How do you grip a surface where greasy side chains sit right beside charged ones? The target here was a thioredoxin from Betaproteobacteria, and the site mixed leucines and aromatics with arginine, lysine and acidic residues. A binder had to cover the nonpolar parts without leaving buried charges unpaired.

Target sequence: MAIGYKTMPPQPPDYGSGPAVLEFGVDWCSHCRGAQESIGQVLGGVAGLAHYRIEDGPGRPLGRAFKIKRWPTLVFLHDGREVERLVRPVGVEPIREALDKALHPPAADDKAAAAL

Starting nanobody: DVQLVESGGGSVQAGGSLRLSCAASGRTISDYRMAWFRQAPGKEREFVVAILVPLGWTSYADSVKGRFTISVDNAKDTVYLQMNSLKPEDTAVYYCAASELGWSDEDEIDYWGLGTQVTVSS

In silico complex, binder last:
């Protein structure tokens, strides 16, 4: 039973603008399989959501770049900025909360504006 | 740990073009979100563009869409900003910025360059 983790996500239609979810794992991971119902229930409820399943492992560049340590890990992005991540989420509630942050991120990057 | 050095700034007439470079040293940019910000005199610093380097995903401020293009050369650890159709309103100090991925607070800029002046005269 293959979940469908791929080594590289496709380029999204708007170059990564808006919400996206990167799900890191591998098809043989029991925690990944156990999470699929909750992930599908929440993320499948948003039409057109950029949800990419990325295969991770030793030497995989994306997993190393995002410092993935356990599977599954969901990284929630808006306009390429990570707004939340979940490690081995249980149930729908934490996934729903994280998705809401990707859909409705802070209006401005006040930290970057204030740093100078 | 990471040093960012901008170059390519200067003076140009409206309608002209400039290409900014940001050379990173100390660490590879392949694990970073790289960005350009700008600050005009008397104004708050504003976001211009970012690239999520491992994925090649970009995000542009509305004021520069269609005129500015960000790109990377991973082999040289360098980020470029091609600025076309420049307007006097683009006059500012331009700063290169870098954020490490995998941090819980991704809004935090970890490294800033010293900036390079861009002046667009009418």
């Amino acid at each position: 039973m293959a979940i469908g983790y791929k080594t590289m996500p496709p380029q999204p239609p708007d170059y990564g603008s808006g919400p996206a979810v990167l799900e890191f794992g591998v098809d043989w991971c029991s925690h990944c399989r156990g999470a699929q119902e909750s992930i599908g229930q929440v993320l499948g409820g948003v039409a057109g959501l950029a949800h990419y399943r990325i295969e991770d492992g030793p030497g995989r560049p994306l997993g190393r770049a995002f410092k993935i340590k356990r599977w599954p890990t969901l990284v929630f992005l808006h306009d390429g900025r990570e707004v939340e991540r979940l490690v081995r989420p249980v149930g729908v509630e934490p996934i729903r909360e994280a998705l809401d942050k990707a859909l409705h991120p802070p209006a401005a990057d006040d930290k970057a504006a204030a740093a100078l | 740990d990471v040093q960012l050095v901008e170059s390519g700034g200067g003076s140009v007439q409206a309608g002209g073009s400039l290409r900014l470079s940001c050379a990173a040293s100390g660490r590879t940019i392949s694990d970073y979100r790289m960005a350009w910000f700008r600050q005009a005199p008397g104004k708050e610093r504003e976001f211009v563009v970012a690239i999520l380097v491992p994925l090649g995903w970009t995000s542009y401020a509305d004021s520069v869409k269609g005129r500015f293009t960000i790109s990377v050369d991973n082999a040289k650890d360098t980020v470029y900003l091609q600025m076309n159709s420049l307007k006097p309103e683009d006059t500012a100090v331009y700063y290169c910025a870098a954020s490490e991925l995998g941090w819980s607070d991704e809004d935090e800029i970890d490294y800033w360059g010293l900036g390079t002046q861009v002046t667009v005269s009418s």

Numbering runs sequentially along each chain rather than following an antibody scheme. All structures and binding effects were computed, not measured, and may be mistaken. Each mutant was built on and compared with the best design so far, the parent.

## Mutant 1: E106D

With E106D, the predicted complex weakened. The binder's E106, in CDR3, had only grazed target E82, and the mutant could not be placed reliably. Aspartate holds the same charge closer to the backbone, but so faint a contact hardly explained the loss.

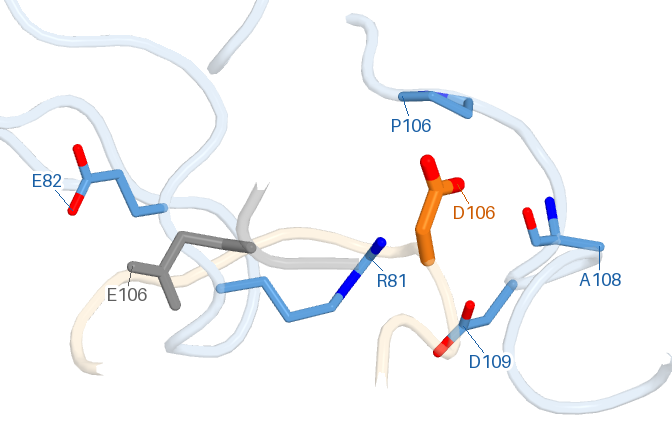
E106D overlaid on the parent's pose near target R81, E82 and D109, with the old side chain gray, the new one orange and target residues blue. These views use one predicted model apiece and draw its polar contacts as dashes; the text follows the consensus of the predictions, so the two can differ.

## Mutant 2: W57T

W57T was predicted to disfavor complex formation. In CDR2, W57 had lain against target P12, Y15, G16, A20, L22, Y52 and L77. The mutant had no dependable pose, presumably because threonine was too small to cover that broad, largely nonpolar patch.

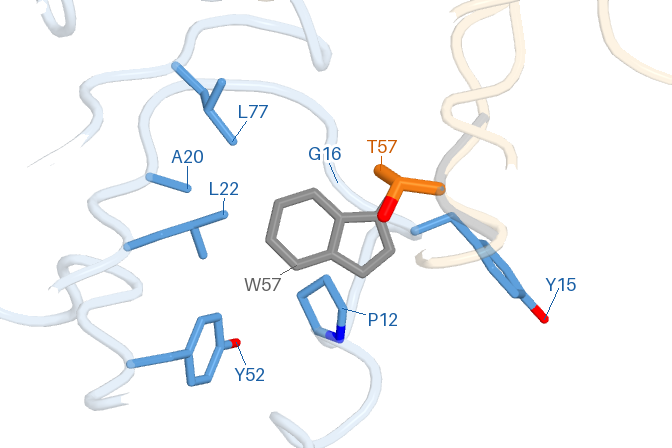
W57T overlaid on the parent's pose among target P12, Y15, A20, L22, Y52 and L77.

## Mutant 3: G102I

G102I gave a predicted loss of affinity. This CDR3 glycine had brushed target F66, K67, E82 and R85, and with isoleucine the docking became uncertain. A branched side chain may have crowded the site or restricted the loop's backbone.

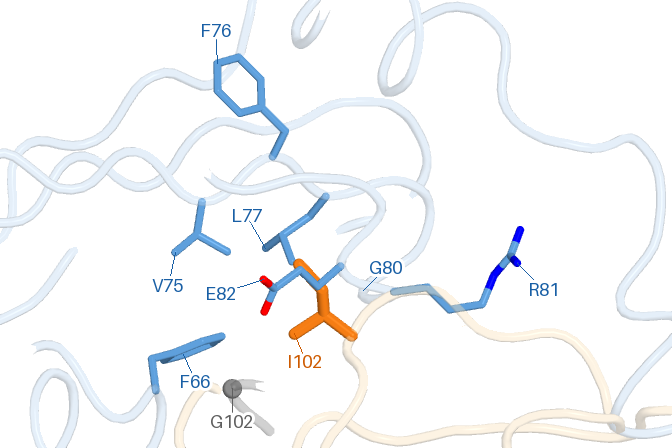
G102I overlaid on the parent's pose near target F66, L77, R81 and E82.

## Mutant 4: D31F and L52T

The D31F/L52T mutant was predicted to bind less strongly. D31 in CDR1 had rested on target A65 and L52 in CDR2 on F66, both in a helix. No trustworthy pose emerged. Threonine may have covered F66 less well than leucine, though the new phenylalanine could equally have been responsible.

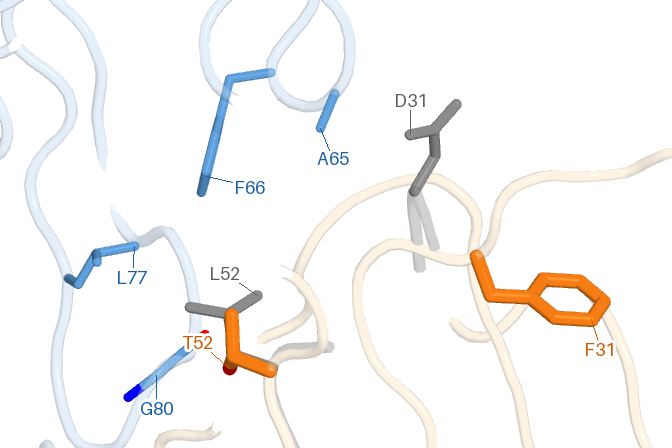
D31F and L52T overlaid on the parent's pose near target A65, F66, L77 and G80.

## Mutant 5: D31E and W103K

The model estimated that D31E with W103K boosted binding. E31 kept the contact with target A65. In CDR3, W103 had only skimmed target K67 and E82, and K103 found no steady partner, while framework R45 lost touch with target A113. Replacing an underused tryptophan with a water-friendly lysine may have helped, but neither mutation was tested alone. This became the parent.

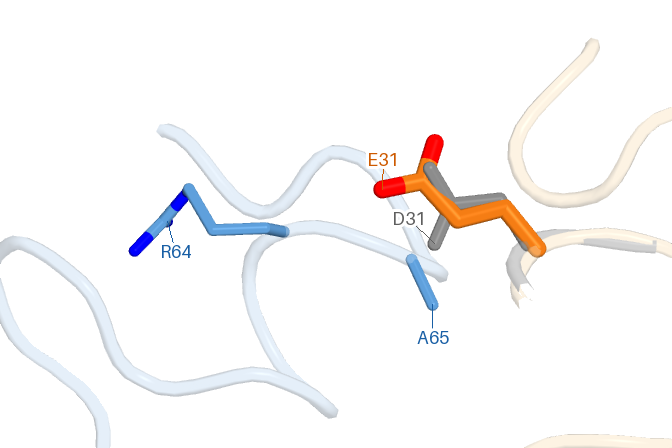
D31E beside target R64 and A65.

## Mutant 6: T58N

T58N left the predicted complex about as stable as before. T58 in CDR2 had leaned on target Y15, whereas N58 lightly touched G16 and S17 in the same loop. Either small polar residue seemed acceptable, and the parent kept its threonine.

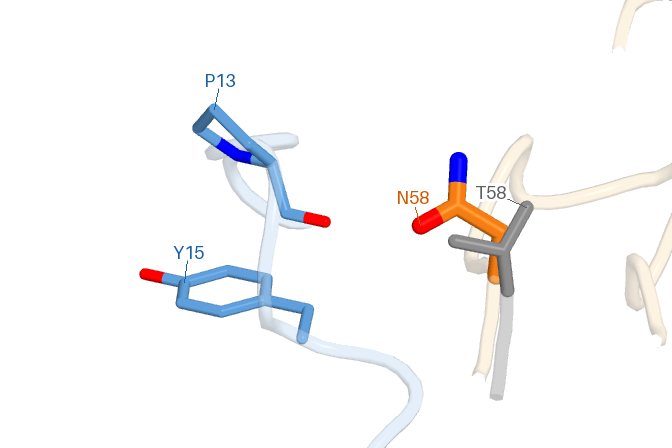
T58N near target P13 and Y15.

## Mutant 7: R33Q and L55F

R33Q with L55F was expected to disfavor complex formation, and heavily. R33 in CDR1 had hydrogen-bonded to the backbone of target D79 and G80 and lain along R81. L55 in CDR2 had nestled among target P9, L22, L62 and F66. The mutant could not be docked convincingly. Glutamine lacks arginine's reach and charge, and phenylalanine may have overfilled the leucine's niche.

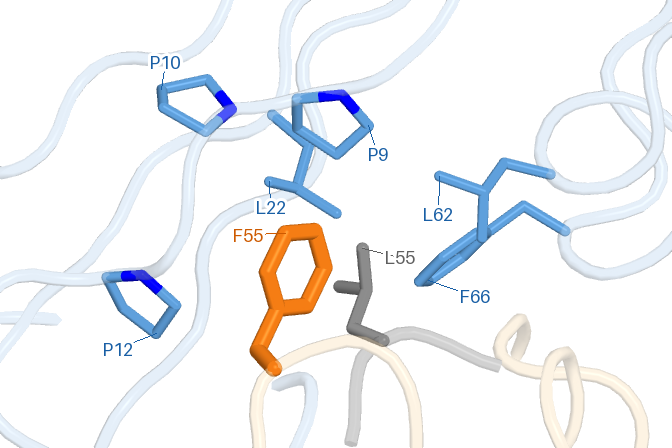
L55F among target P9, L22, L62 and F66.

## Mutant 8: R33P

R33P brought a large predicted drop in affinity, with no reliable pose. Proline could not donate the hydrogen bonds arginine had made to target D79 and G80, and may also have distorted CDR1. Here a change at position 33 was costly by itself.

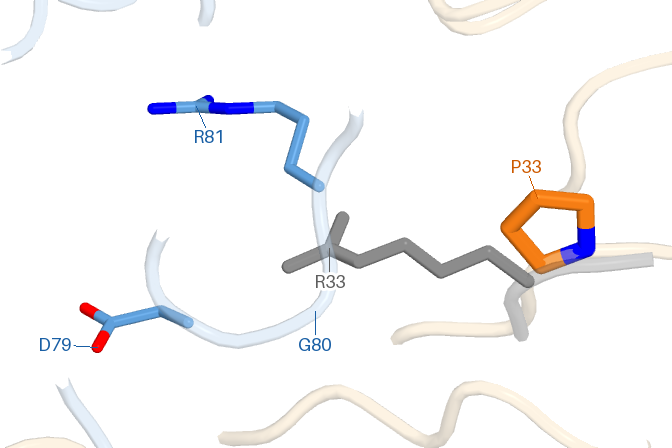
R33P overlaid on the parent's pose near target D79, G80 and R81.

## Mutant 9: R33Q and L55W

The R33Q/L55W mutant was predicted to bind far less strongly. Its placement was again uncertain, so neither R33's hydrogen bonds nor L55's nonpolar contacts had a clear replacement. Tryptophan may have been too bulky, but since both aromatic substitutions came with R33Q, their own cost remained unknown.

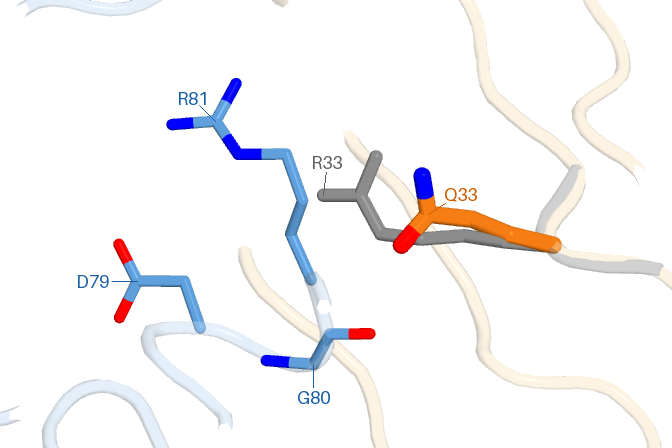
R33Q overlaid on the parent's pose beside target D79, G80 and R81.

## Mutant 10: L101F

By the model's estimate, L101F sharply diminished binding. L101 in CDR3 had sat against target A65 and F66, with its backbone hydrogen-bonded to K67. The mutant yielded no credible pose. Phenylalanine is also hydrophobic, so shape was the likelier problem: a rigid ring could have pushed that backbone out of position.

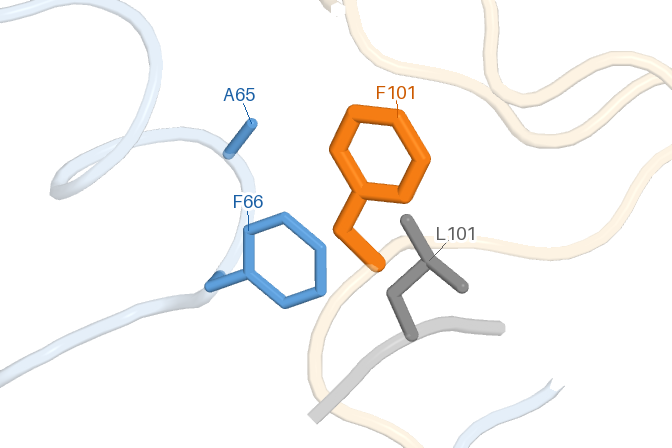
L101F next to target A65 and F66.

## Mutant 11: E106T

Owing to E106T, the predicted complex strengthened. In this parent, E106 had no lasting target contact, whereas T106 settled against target E82 and hydrogen-bonded to its backbone. Given the aspartate result, shortening alone seemed insufficient; a neutral hydroxyl probably suited this acidic stretch of strand better than a carboxylate. T106 was carried forward.

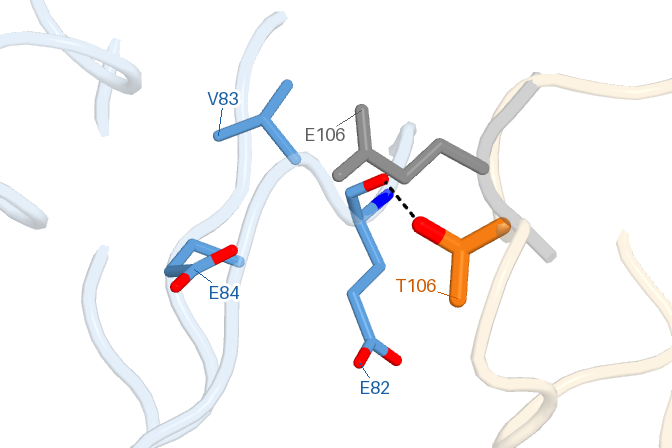
E106T beside target E82, V83 and E84.

## Mutant 12: E100H

E100H was predicted to work against complex formation. E100 in CDR3 had formed a salt bridge with target K67, which the mostly neutral histidine scarcely reached. Binder L55 gained a backbone hydrogen bond to target Q11 but left L22, and binder D107 and W112 lost contact with target R81 and A112, respectively. The missing charge pair was the simplest explanation.

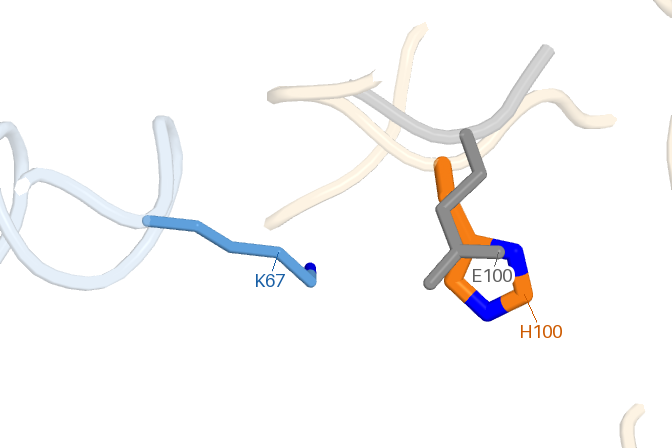
E100H near target K67.

## Mutant 13: R33K and L55V

For R33K with L55V, predicted affinity fell steeply, and no pose was dependable. In this parent, R33 had rested on target R81, and L55 on P9, L22, L62 and F66. Lysine kept the charge but lacked the flat guanidinium group, while valine had less reach than leucine. Either conservative swap could have mattered.

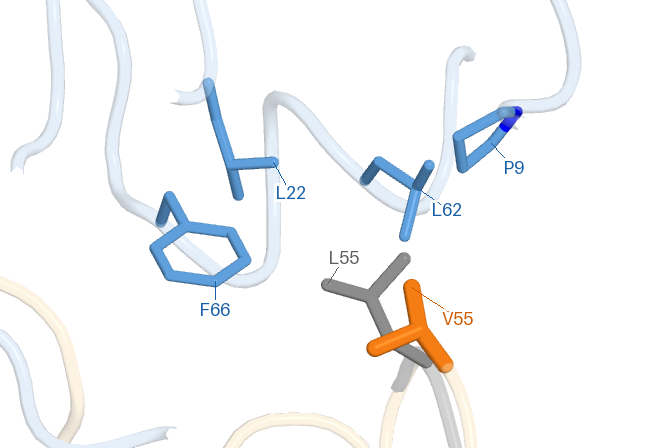
L55V overlaid on the parent's pose among target P9, L22, L62 and F66.

## Mutant 14: D107G and E108R

The D107G/E108R mutant was predicted to bind more strongly. In CDR3, D107 had pressed on target R81, while G107 only brushed R81 and E82. E108 had grazed target D109 and K111, and R108 now lay against D109. Removing two acids and adding a base plausibly suited the nearby target carboxylates, although no salt bridge appeared and the mutations were not separated. Both entered the parent.

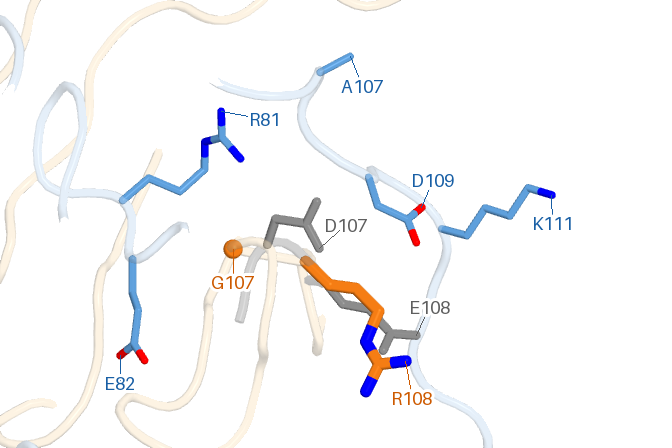
D107G and E108R near target R81, E82, D109 and K111.

## Mutant 15: S99A

The model estimated that S99A improved binding. Neither serine nor alanine at this CDR3 position touched the target consistently, so contacts did not explain the gain. An effect on loop shape was possible. A99 was kept.

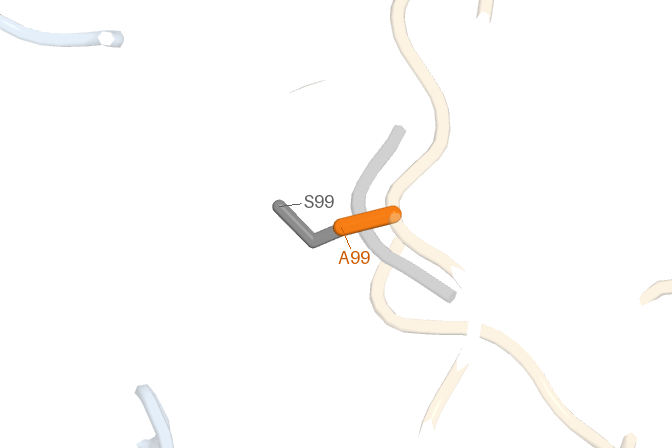
S99A, with no target residue close enough to be drawn.

## Mutant 16: G107I

With G107I, the complex was predicted to weaken. G107 had lightly touched target R81 and E82, whereas isoleucine sat against target D109. A hydrocarbon is a poor partner for a carboxylate, and the loop may also have missed glycine's flexibility.

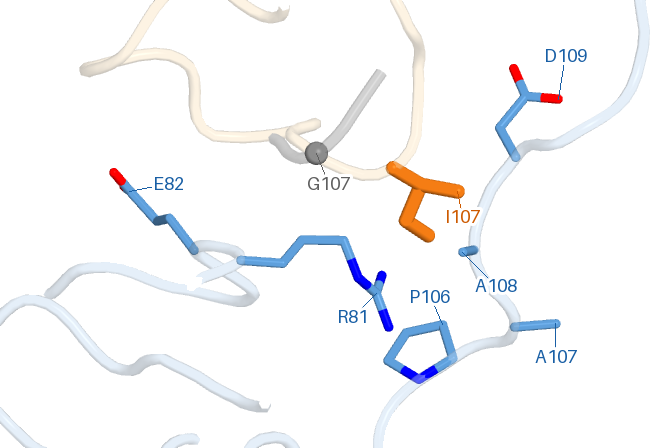
G107I near target R81, E82 and D109.

## Mutant 17: G102W and T106Y

Together, G102W and T106Y were expected to make complex formation much less favorable. W102 pressed on target F66 and K67, which glycine had only skimmed. T106 had rested on target V83, while Y106 also reached target R81, P105, P106 and A108. However, target K67 lost both its salt bridge to E100 and its hydrogen bond to L101's backbone, and binder R33 came close to the like charge of target R81. The added bulk apparently displaced better interactions, though either ring could have done so.

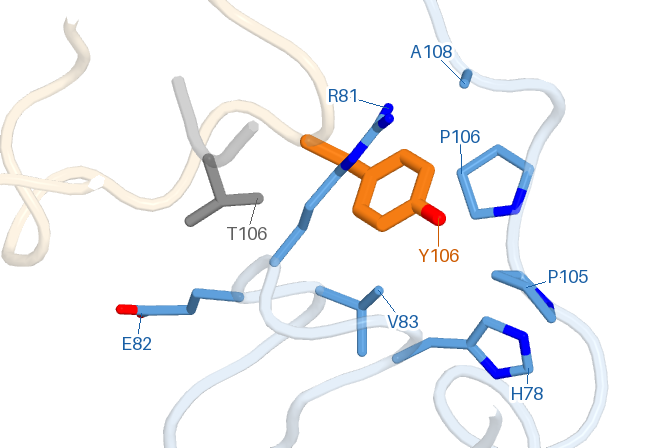
T106Y near target R81, V83, P105, P106 and A108.

## What this target wants from a binder

The best design was mutant 15, carrying D31E, S99A, W103K, E106T, D107G and E108R. It was predicted to bind far better than the starting nanobody, with a confidently modelled interface.

Final sequence: DVQLVESGGGSVQAGGSLRLSCAASGRTISEYRMAWFRQAPGKEREFVVAILVPLGWTSYADSVKGRFTISVDNAKDTVYLQMNSLKPEDTAVYYCAAAELGKSDTGRIDYWGLGTQVTVSS

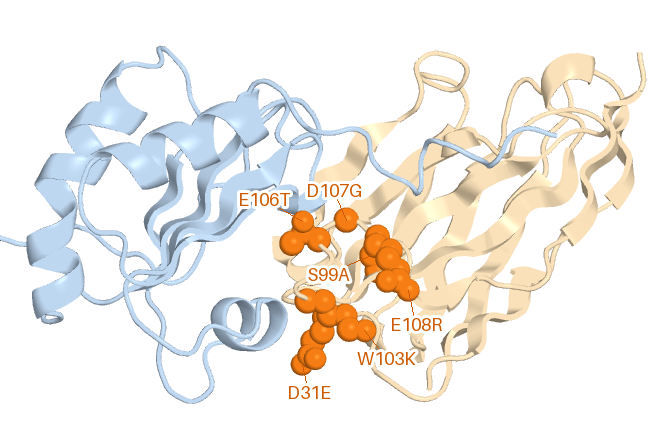
The final complex, with the target pale blue, the binder pale orange and side chains that differ from the start shown as orange spheres.

The predictions favored keeping the binder's hydrophobic core: a large aromatic at 57 against target Y15, A20, Y52 and L77, and leucines at 52, 55 and 101 around target F66. Of those leucines, only L101 was tested alone. They also favored an acid at 100 to pair with target K67, and arginine at 33 beside target G80 and R81, since every mutant lacking R33 fared far worse.

The modelled gains came around that core, mostly in CDR3: a small neutral residue at 106 against the target's E82–V83 strand, alanine at 99, and the pairs E31/K103 and G107/R108. The predictions argued against shrinking W57, enlarging L101, putting bulk on the glycines at 102 and 107, leaving an acid at 106, or adding contacts at the expense of the polar bonds to target K67.